# Editing a nanobody against a Mesorhizobium head-tail adaptor protein

A tryptophan marks the binding site on this target, a head-tail adaptor protein from Mesorhizobium. To one side lies a strand rich in glutamate, and to the other a loop carrying aspartate, proline and lysine. The starting binder was a 117-residue nanobody, numbered here sequentially along its chain.

Target sequence: MTGAGDLDRRIELQSATINNSADYNEEVLTWATYASPWAKMEFHSSTESEASARQYAEMGLFFTIRWRPGVDPKHRLIFEDGTYEILGRPREIGRRQFLKLQARLIE

Starting nanobody: QVQLVESGGGLVQPGGSLRLSCAASRSISNIYAVGWYRQAPGKERESVASHYSSGYLYYADSVKGRFTISRDNAKNTVYLQMNSLKPEDTAVYYCTTTSLRKSTISWGQGTQVTVSS

All structures and changes in binding described here were computed, and none was measured.

In the starting model, CDR3 ran along the target's Glu26 to Leu29 and reached its Trp31, while CDR1 and CDR2 met the loop around its Pro73. Each trial was compared with the reference, the best design up to that point.

## Trial 1: S106R

As far as binding the target goes, S106R was predicted to be neutral. Ser106 in CDR3 had hydrogen-bonded to the target's Glu26, whereas arginine lay against it and formed a salt bridge. Exchanging one favorable polar contact for another apparently gained little, and the edit was not kept.

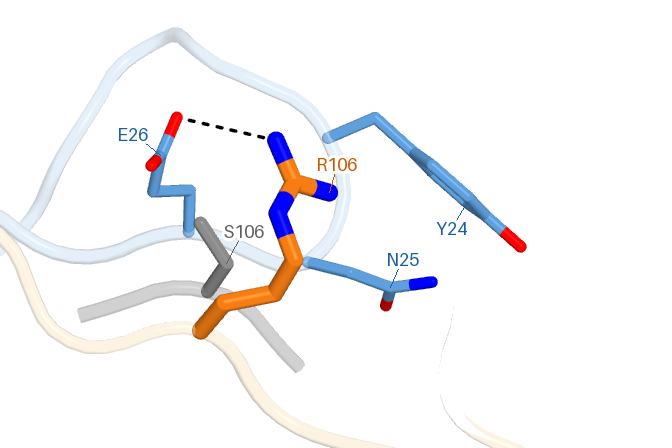
S106R near target Tyr24, Asn25 and Glu26, with the old side chain gray, the new one orange and target residues blue. Throughout, dashed lines are the polar contacts of just the one model drawn; the discussion ignores those that don't recur across predictions.

## Trial 2: Y52F

With Y52F, the modelled interaction was essentially undisturbed. Tyr52 in CDR2 had rested against the target's Lys74. The phenylalanine variant could not be placed reliably, so it is only an inference that the ring sufficed without its hydroxyl. The reference stood.

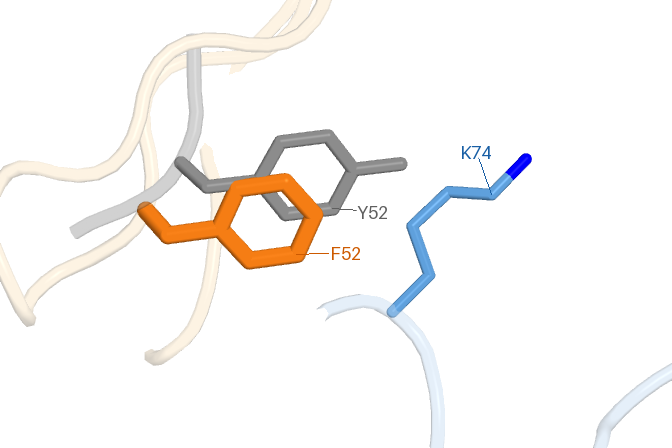
Y52F beside target Lys74.

## Trial 3: L100R

In this binder, L100R reduced predicted binding and was dropped. Leu100 in CDR3 had nestled among the target's Trp31, Glu85 and Ile106. A long, charged side chain may have fitted this partly nonpolar patch poorly in the starting design, though the variant's position was uncertain.

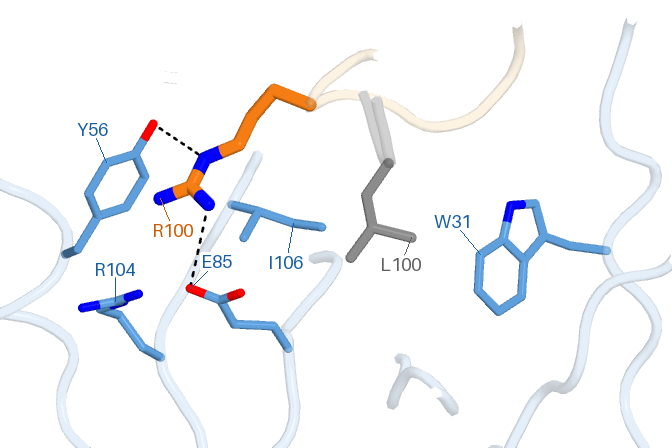
L100R with target Trp31, Tyr56, Glu85, Arg104 and Ile106.

## Trial 4: L100A

For predicted binding, L100A was detrimental and was set aside. No dependable arrangement emerged, but alanine's methyl group was probably too short to cover the target's Trp31 and Ile106 as leucine had.

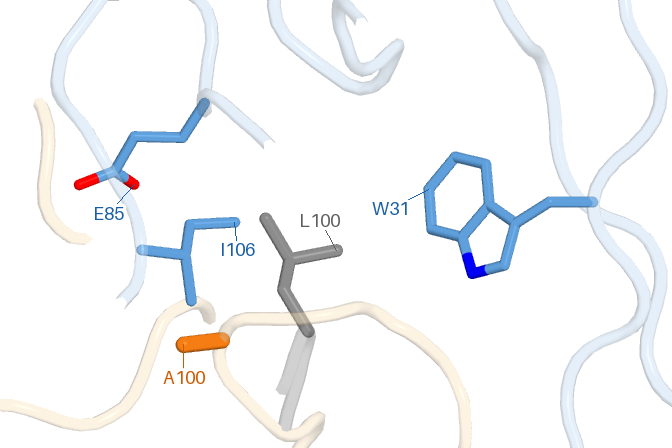
L100A, overlaid on the reference pose, with target Trp31, Glu85 and Ile106.

## Trial 5: Y58F, L100R, S103D and T104F

Due to Y58F, L100R, S103D and T104F together, the computed interaction was undermined. Ser103 in CDR3 had hydrogen-bonded to the target's Trp31 and paired backbone to backbone with its Leu29. Binder Thr104 had only grazed the target, and Tyr58 had no stable contact. L100R had already been unfavorable alone, but with no clear geometry the other edits could not be judged. None was retained.

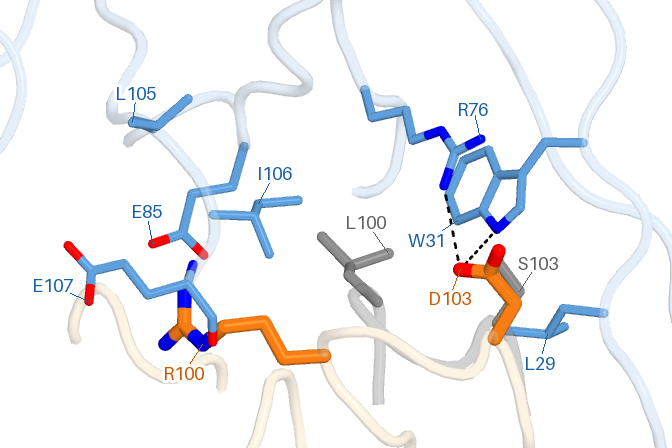
S103D and L100R near target Leu29, Trp31, Arg76, Glu85 and Ile106.

## Trial 6: Y56F

Y56F did not appreciably alter predicted binding. Tyr56 in CDR2 had leaned on the target's Pro73, and phenylalanine preserved that contact while adding Gly88. Elsewhere, binder Arg101 lost its hold on the target's Glu107. The ring seemed to matter more than the hydroxyl, and tyrosine stayed.

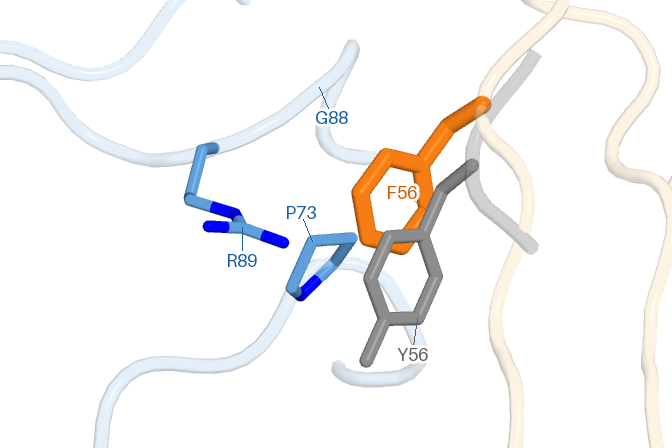
Y56F with target Pro73, Gly88 and Arg89.

## Trial 7: S103Y

In terms of expected binding, S103Y was harmful and was rejected. The variant's placement was unresolved. A bulky ring could hardly reproduce serine's short hydrogen bond to the target's Trp31, and it may have crowded the backbone pairing with target Leu29.

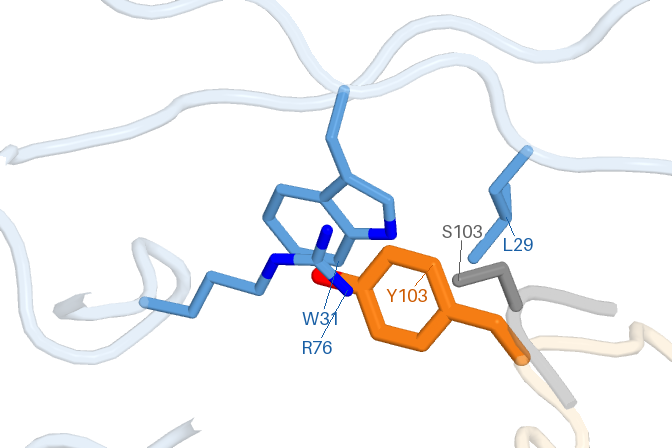
S103Y, overlaid on the reference pose, with target Leu29, Trp31 and Arg76.

## Trial 8: S106D

S106D undermined the predicted interaction and was discarded. The model settled on no firm arrangement, but aspartate put a negative charge where serine had bonded to the target's Glu26. Repulsion would explain why this position tolerated serine and arginine better.

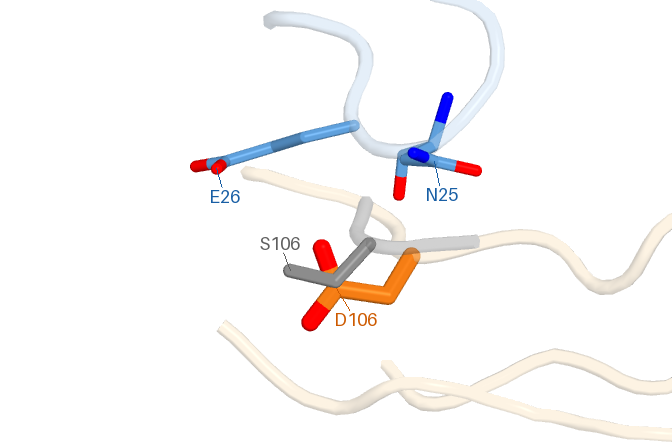
S106D near target Asn25 and Glu26.

## Trial 9: S103F

In this nanobody, S103F lowered predicted binding, so serine remained. Phenylalanine could not hydrogen-bond to the target's Trp31, and its location was unclear. Both aromatic replacements had now fared worse, suggesting a need for a small polar side chain.

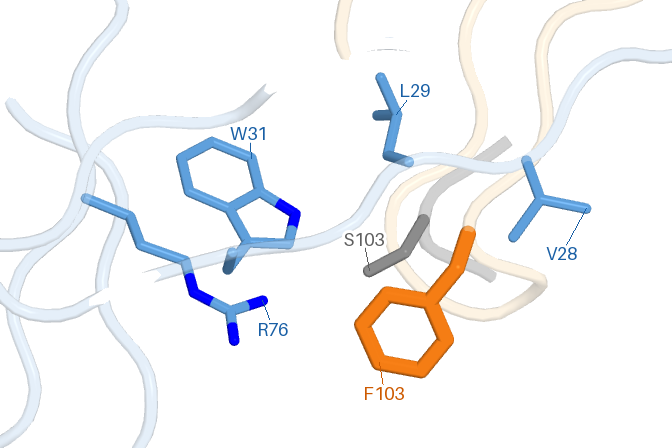
S103F with target Val28, Leu29, Trp31 and Arg76.

## Trial 10: A33E, Y52F, Y58Q and S106R

As far as modelled binding goes, combining A33E, Y52F, Y58Q and S106R was beneficial, and all four entered the reference. Ala33 in CDR1 and Tyr58 in CDR2 had made no lasting contacts. Now Glu33 formed a salt bridge with the target's Lys74, and Gln58 hydrogen-bonded to its Asp72. Binder Phe52 touched target Pro73 as well as Lys74, while Arg106 again paired with target Glu26.

Y52F and S106R had each been neutral alone, which points to the new polar contacts or to cooperation among the edits. No single edit could be credited.

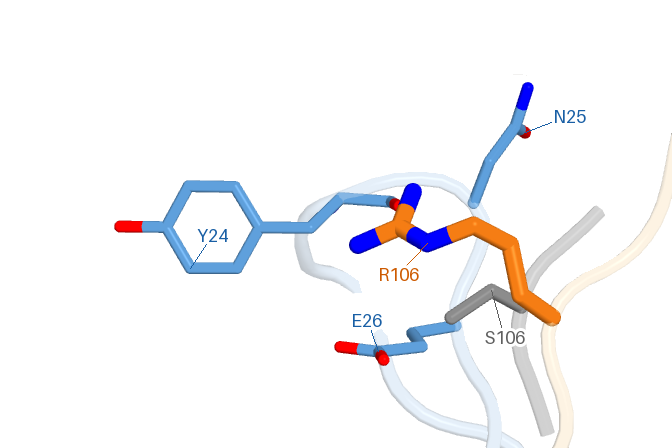
S106R near target Tyr24, Asn25 and Glu26.

## Trial 11: Y56S, T104F, I105L and R106L

Under Y56S, T104F, I105L and R106L, the predicted interaction was severely weakened, and the set was dropped. In the reference, Tyr56 covered the target's Pro73, Gly88 and Arg89, and Ile105 lay against its Ile18, Glu27 and Leu29. Binder Thr104 and Arg106 both bonded to target Glu26. No reliable structure resulted, but losing an aromatic ring and both polar partners of Glu26 plausibly contributed.

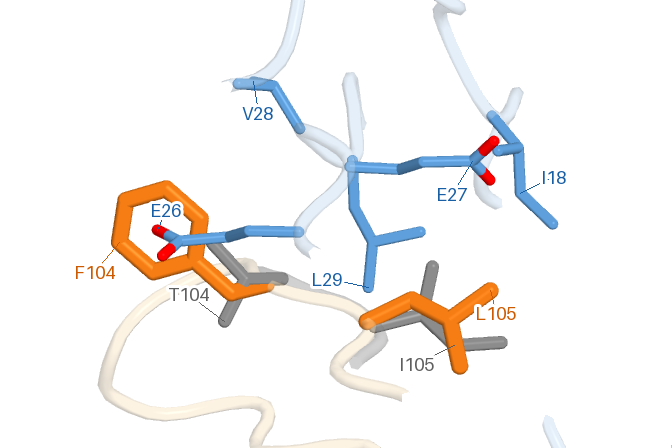
I105L and T104F with target Ile18 and Glu26 through Leu29.

## Trial 12: S53R, T104N, I105T and R106K

Together, S53R, T104N, I105T and R106K sharply reduced computed binding and were not adopted. Ser53 in CDR2 had hydrogen-bonded to the target's Glu85 and Arg104, so arginine there risked crowding and charge repulsion. Threonine at binder position 105 offered less nonpolar surface to target Ile18 and Leu29, while the other edits preserved polarity or charge. The uncertain geometry left the cause open.

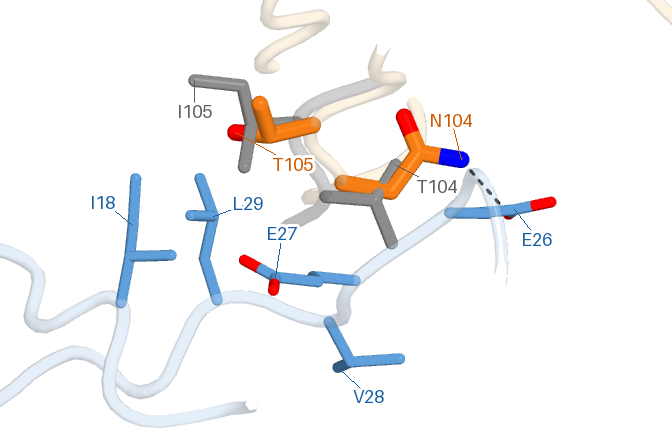
I105T and T104N with target Ile18 and Glu26 through Leu29.

## Trial 13: I31S

For predicted binding, I31S was highly beneficial, and it was carried forward. Neither isoleucine nor serine at this CDR1 position touched the target consistently. The neighboring binder Tyr32 even lost its hydrogen bond to the backbone of target Pro73 and its contact with Glu85. The contacts did not explain the gain, although an effect on loop shape is conceivable.

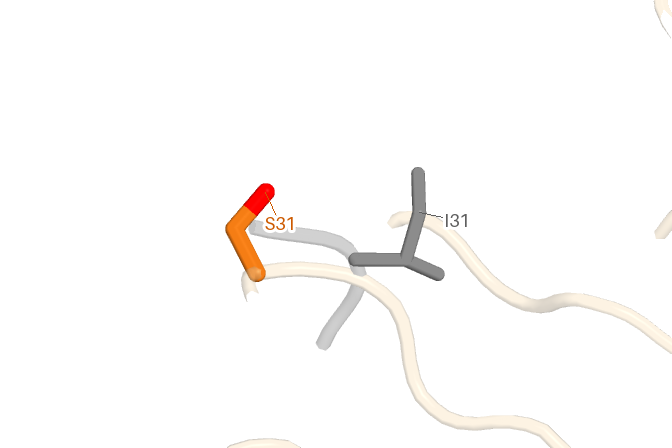
I31S, with no target residue close enough to be drawn.

## Trial 14: F52N, S54D, T98Q and T104R

Due to F52N, S54D, T98Q and T104R, the modelled interaction was greatly undermined, and the reference stood. Asparagine removed the ring that had met the target's Pro73 and Lys74, and arginine displaced the threonine bonded to its Glu26. Binder Ser54 and Thr98 had been only marginal contacts. The variant had no trustworthy placement, and the edits' effects could not be separated.

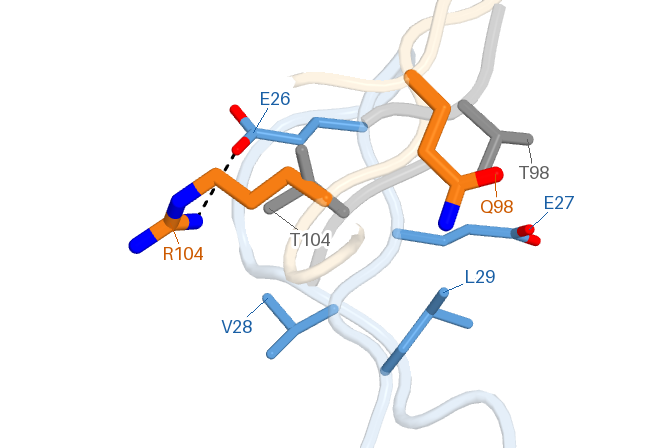
T104R and T98Q with target Glu26 through Leu29.

## Trial 15: F52Y, Q58Y, L100Y and R106S

In this binder, F52Y, Q58Y, L100Y and R106S cut predicted binding substantially and were rejected. Three edits restored starting residues, giving up the side chains that bonded to the target's Asp72 and formed the salt bridge with its Glu26. The fourth put a larger ring where leucine had met target Trp31. Either could have mattered, as the complex was poorly defined.

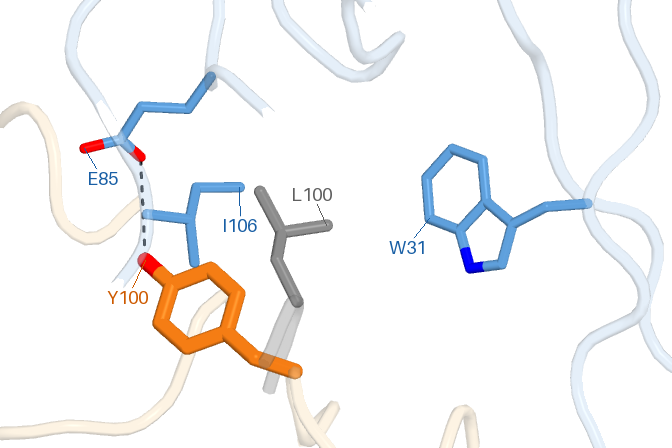
L100Y with target Trp31, Glu85 and Ile106.

## Trial 16: Y56H, S103G, I105A and R106Y

As for expected binding, the set of Y56H, S103G, I105A and R106Y was strongly detrimental and was discarded. Glycine lacked the hydroxyl that bonded to the target's Trp31, and alanine offered little to its Ile18 and Leu29. Tyrosine could not form a salt bridge with target Glu26, and histidine shrank the ring over target Pro73. These losses probably accumulated, though no firm structure confirmed it.

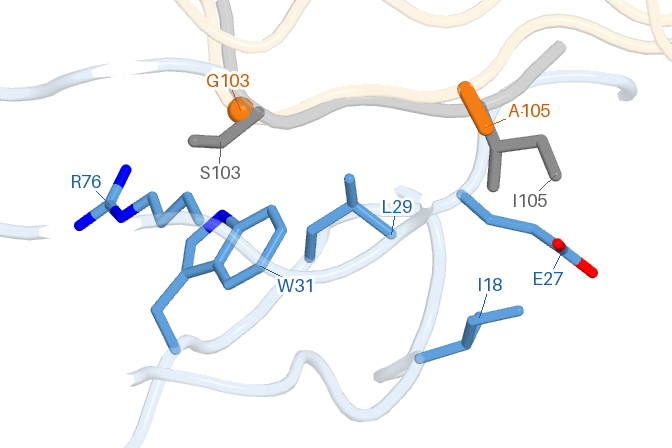
I105A and S103G with target Ile18, Glu27, Leu29, Trp31 and Arg76.

## Trial 17: L100R

With L100R on the current reference, the predicted interaction was largely undisturbed, unlike in trial 3. Arginine gave up leucine's contacts with the target's Trp31, Glu85 and Ile106. It instead lay against target Lys74 and hydrogen-bonded to its backbone, bringing two positive charges close, while binder Ser53 lost its bond to target Glu85. The new contacts may have offset the losses in this background. Leucine was retained.

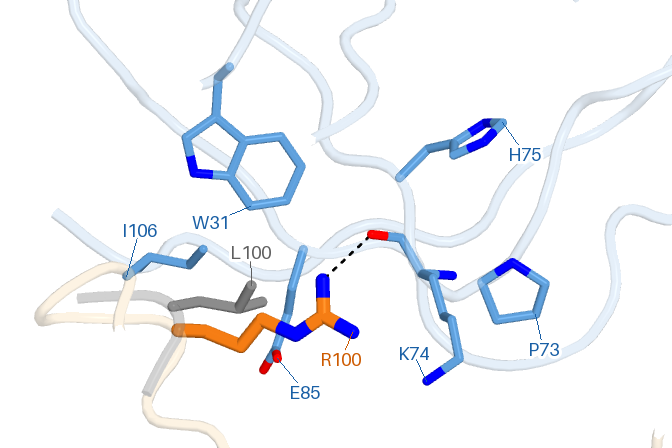
L100R with target Trp31, Pro73, Lys74, His75, Glu85 and Ile106.

## The final design

The best design came from trial 13 and carried I31S, A33E, Y52F, Y58Q and S106R. It was predicted to bind far better than the start, with moderate confidence in the modelled interface.

Final nanobody: QVQLVESGGGLVQPGGSLRLSCAASRSISNSYEVGWYRQAPGKERESVASHFSSGYLQYADSVKGRFTISRDNAKNTVYLQMNSLKPEDTAVYYCTTTSLRKSTIRWGQGTQVTVSS

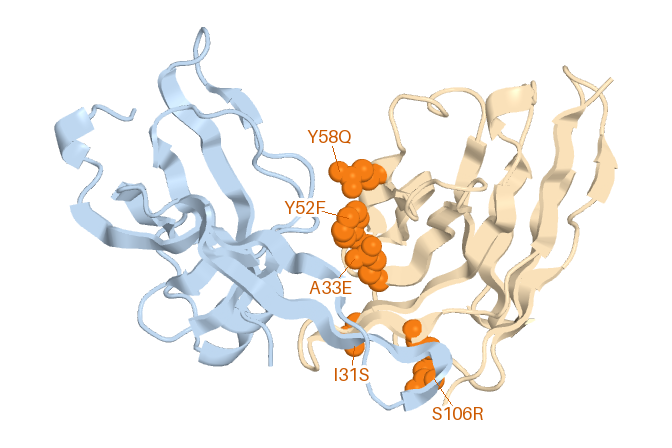
The final complex, with the target pale blue, the binder pale orange and side chains that differ from the start as orange spheres.

## What the predictions favor

The predictions favored a binder whose residues 103, 105 and 107 paired through their backbones with the target's Leu29, Glu27 and Asn25. Along this stretch, binder position 103 suited a small hydroxyl for target Trp31, and 105 held a branched nonpolar side chain against target Ile18. Binder Thr104 and Arg106 served target Glu26, although serine had done as well at 106. Framework Arg45 and Trp107 engaged target Glu27. Leucine at binder position 100 was never bettered, and arginine's acceptability there depended on the background.

Around the target's Asp72, Pro73 and Lys74, the favored binder had aromatic rings at 52 and 56, glutamate at 33 and glutamine at 58, the last two supported only as part of a group. Binder Ser53 linked target Glu85 and Arg104. Serine was strongly preferred to isoleucine at binder position 31, despite making no steady contact.

The predictions argued against aromatic bulk at binder position 103, a negative charge at 106, alanine at 100, and replacing several established contact residues at once.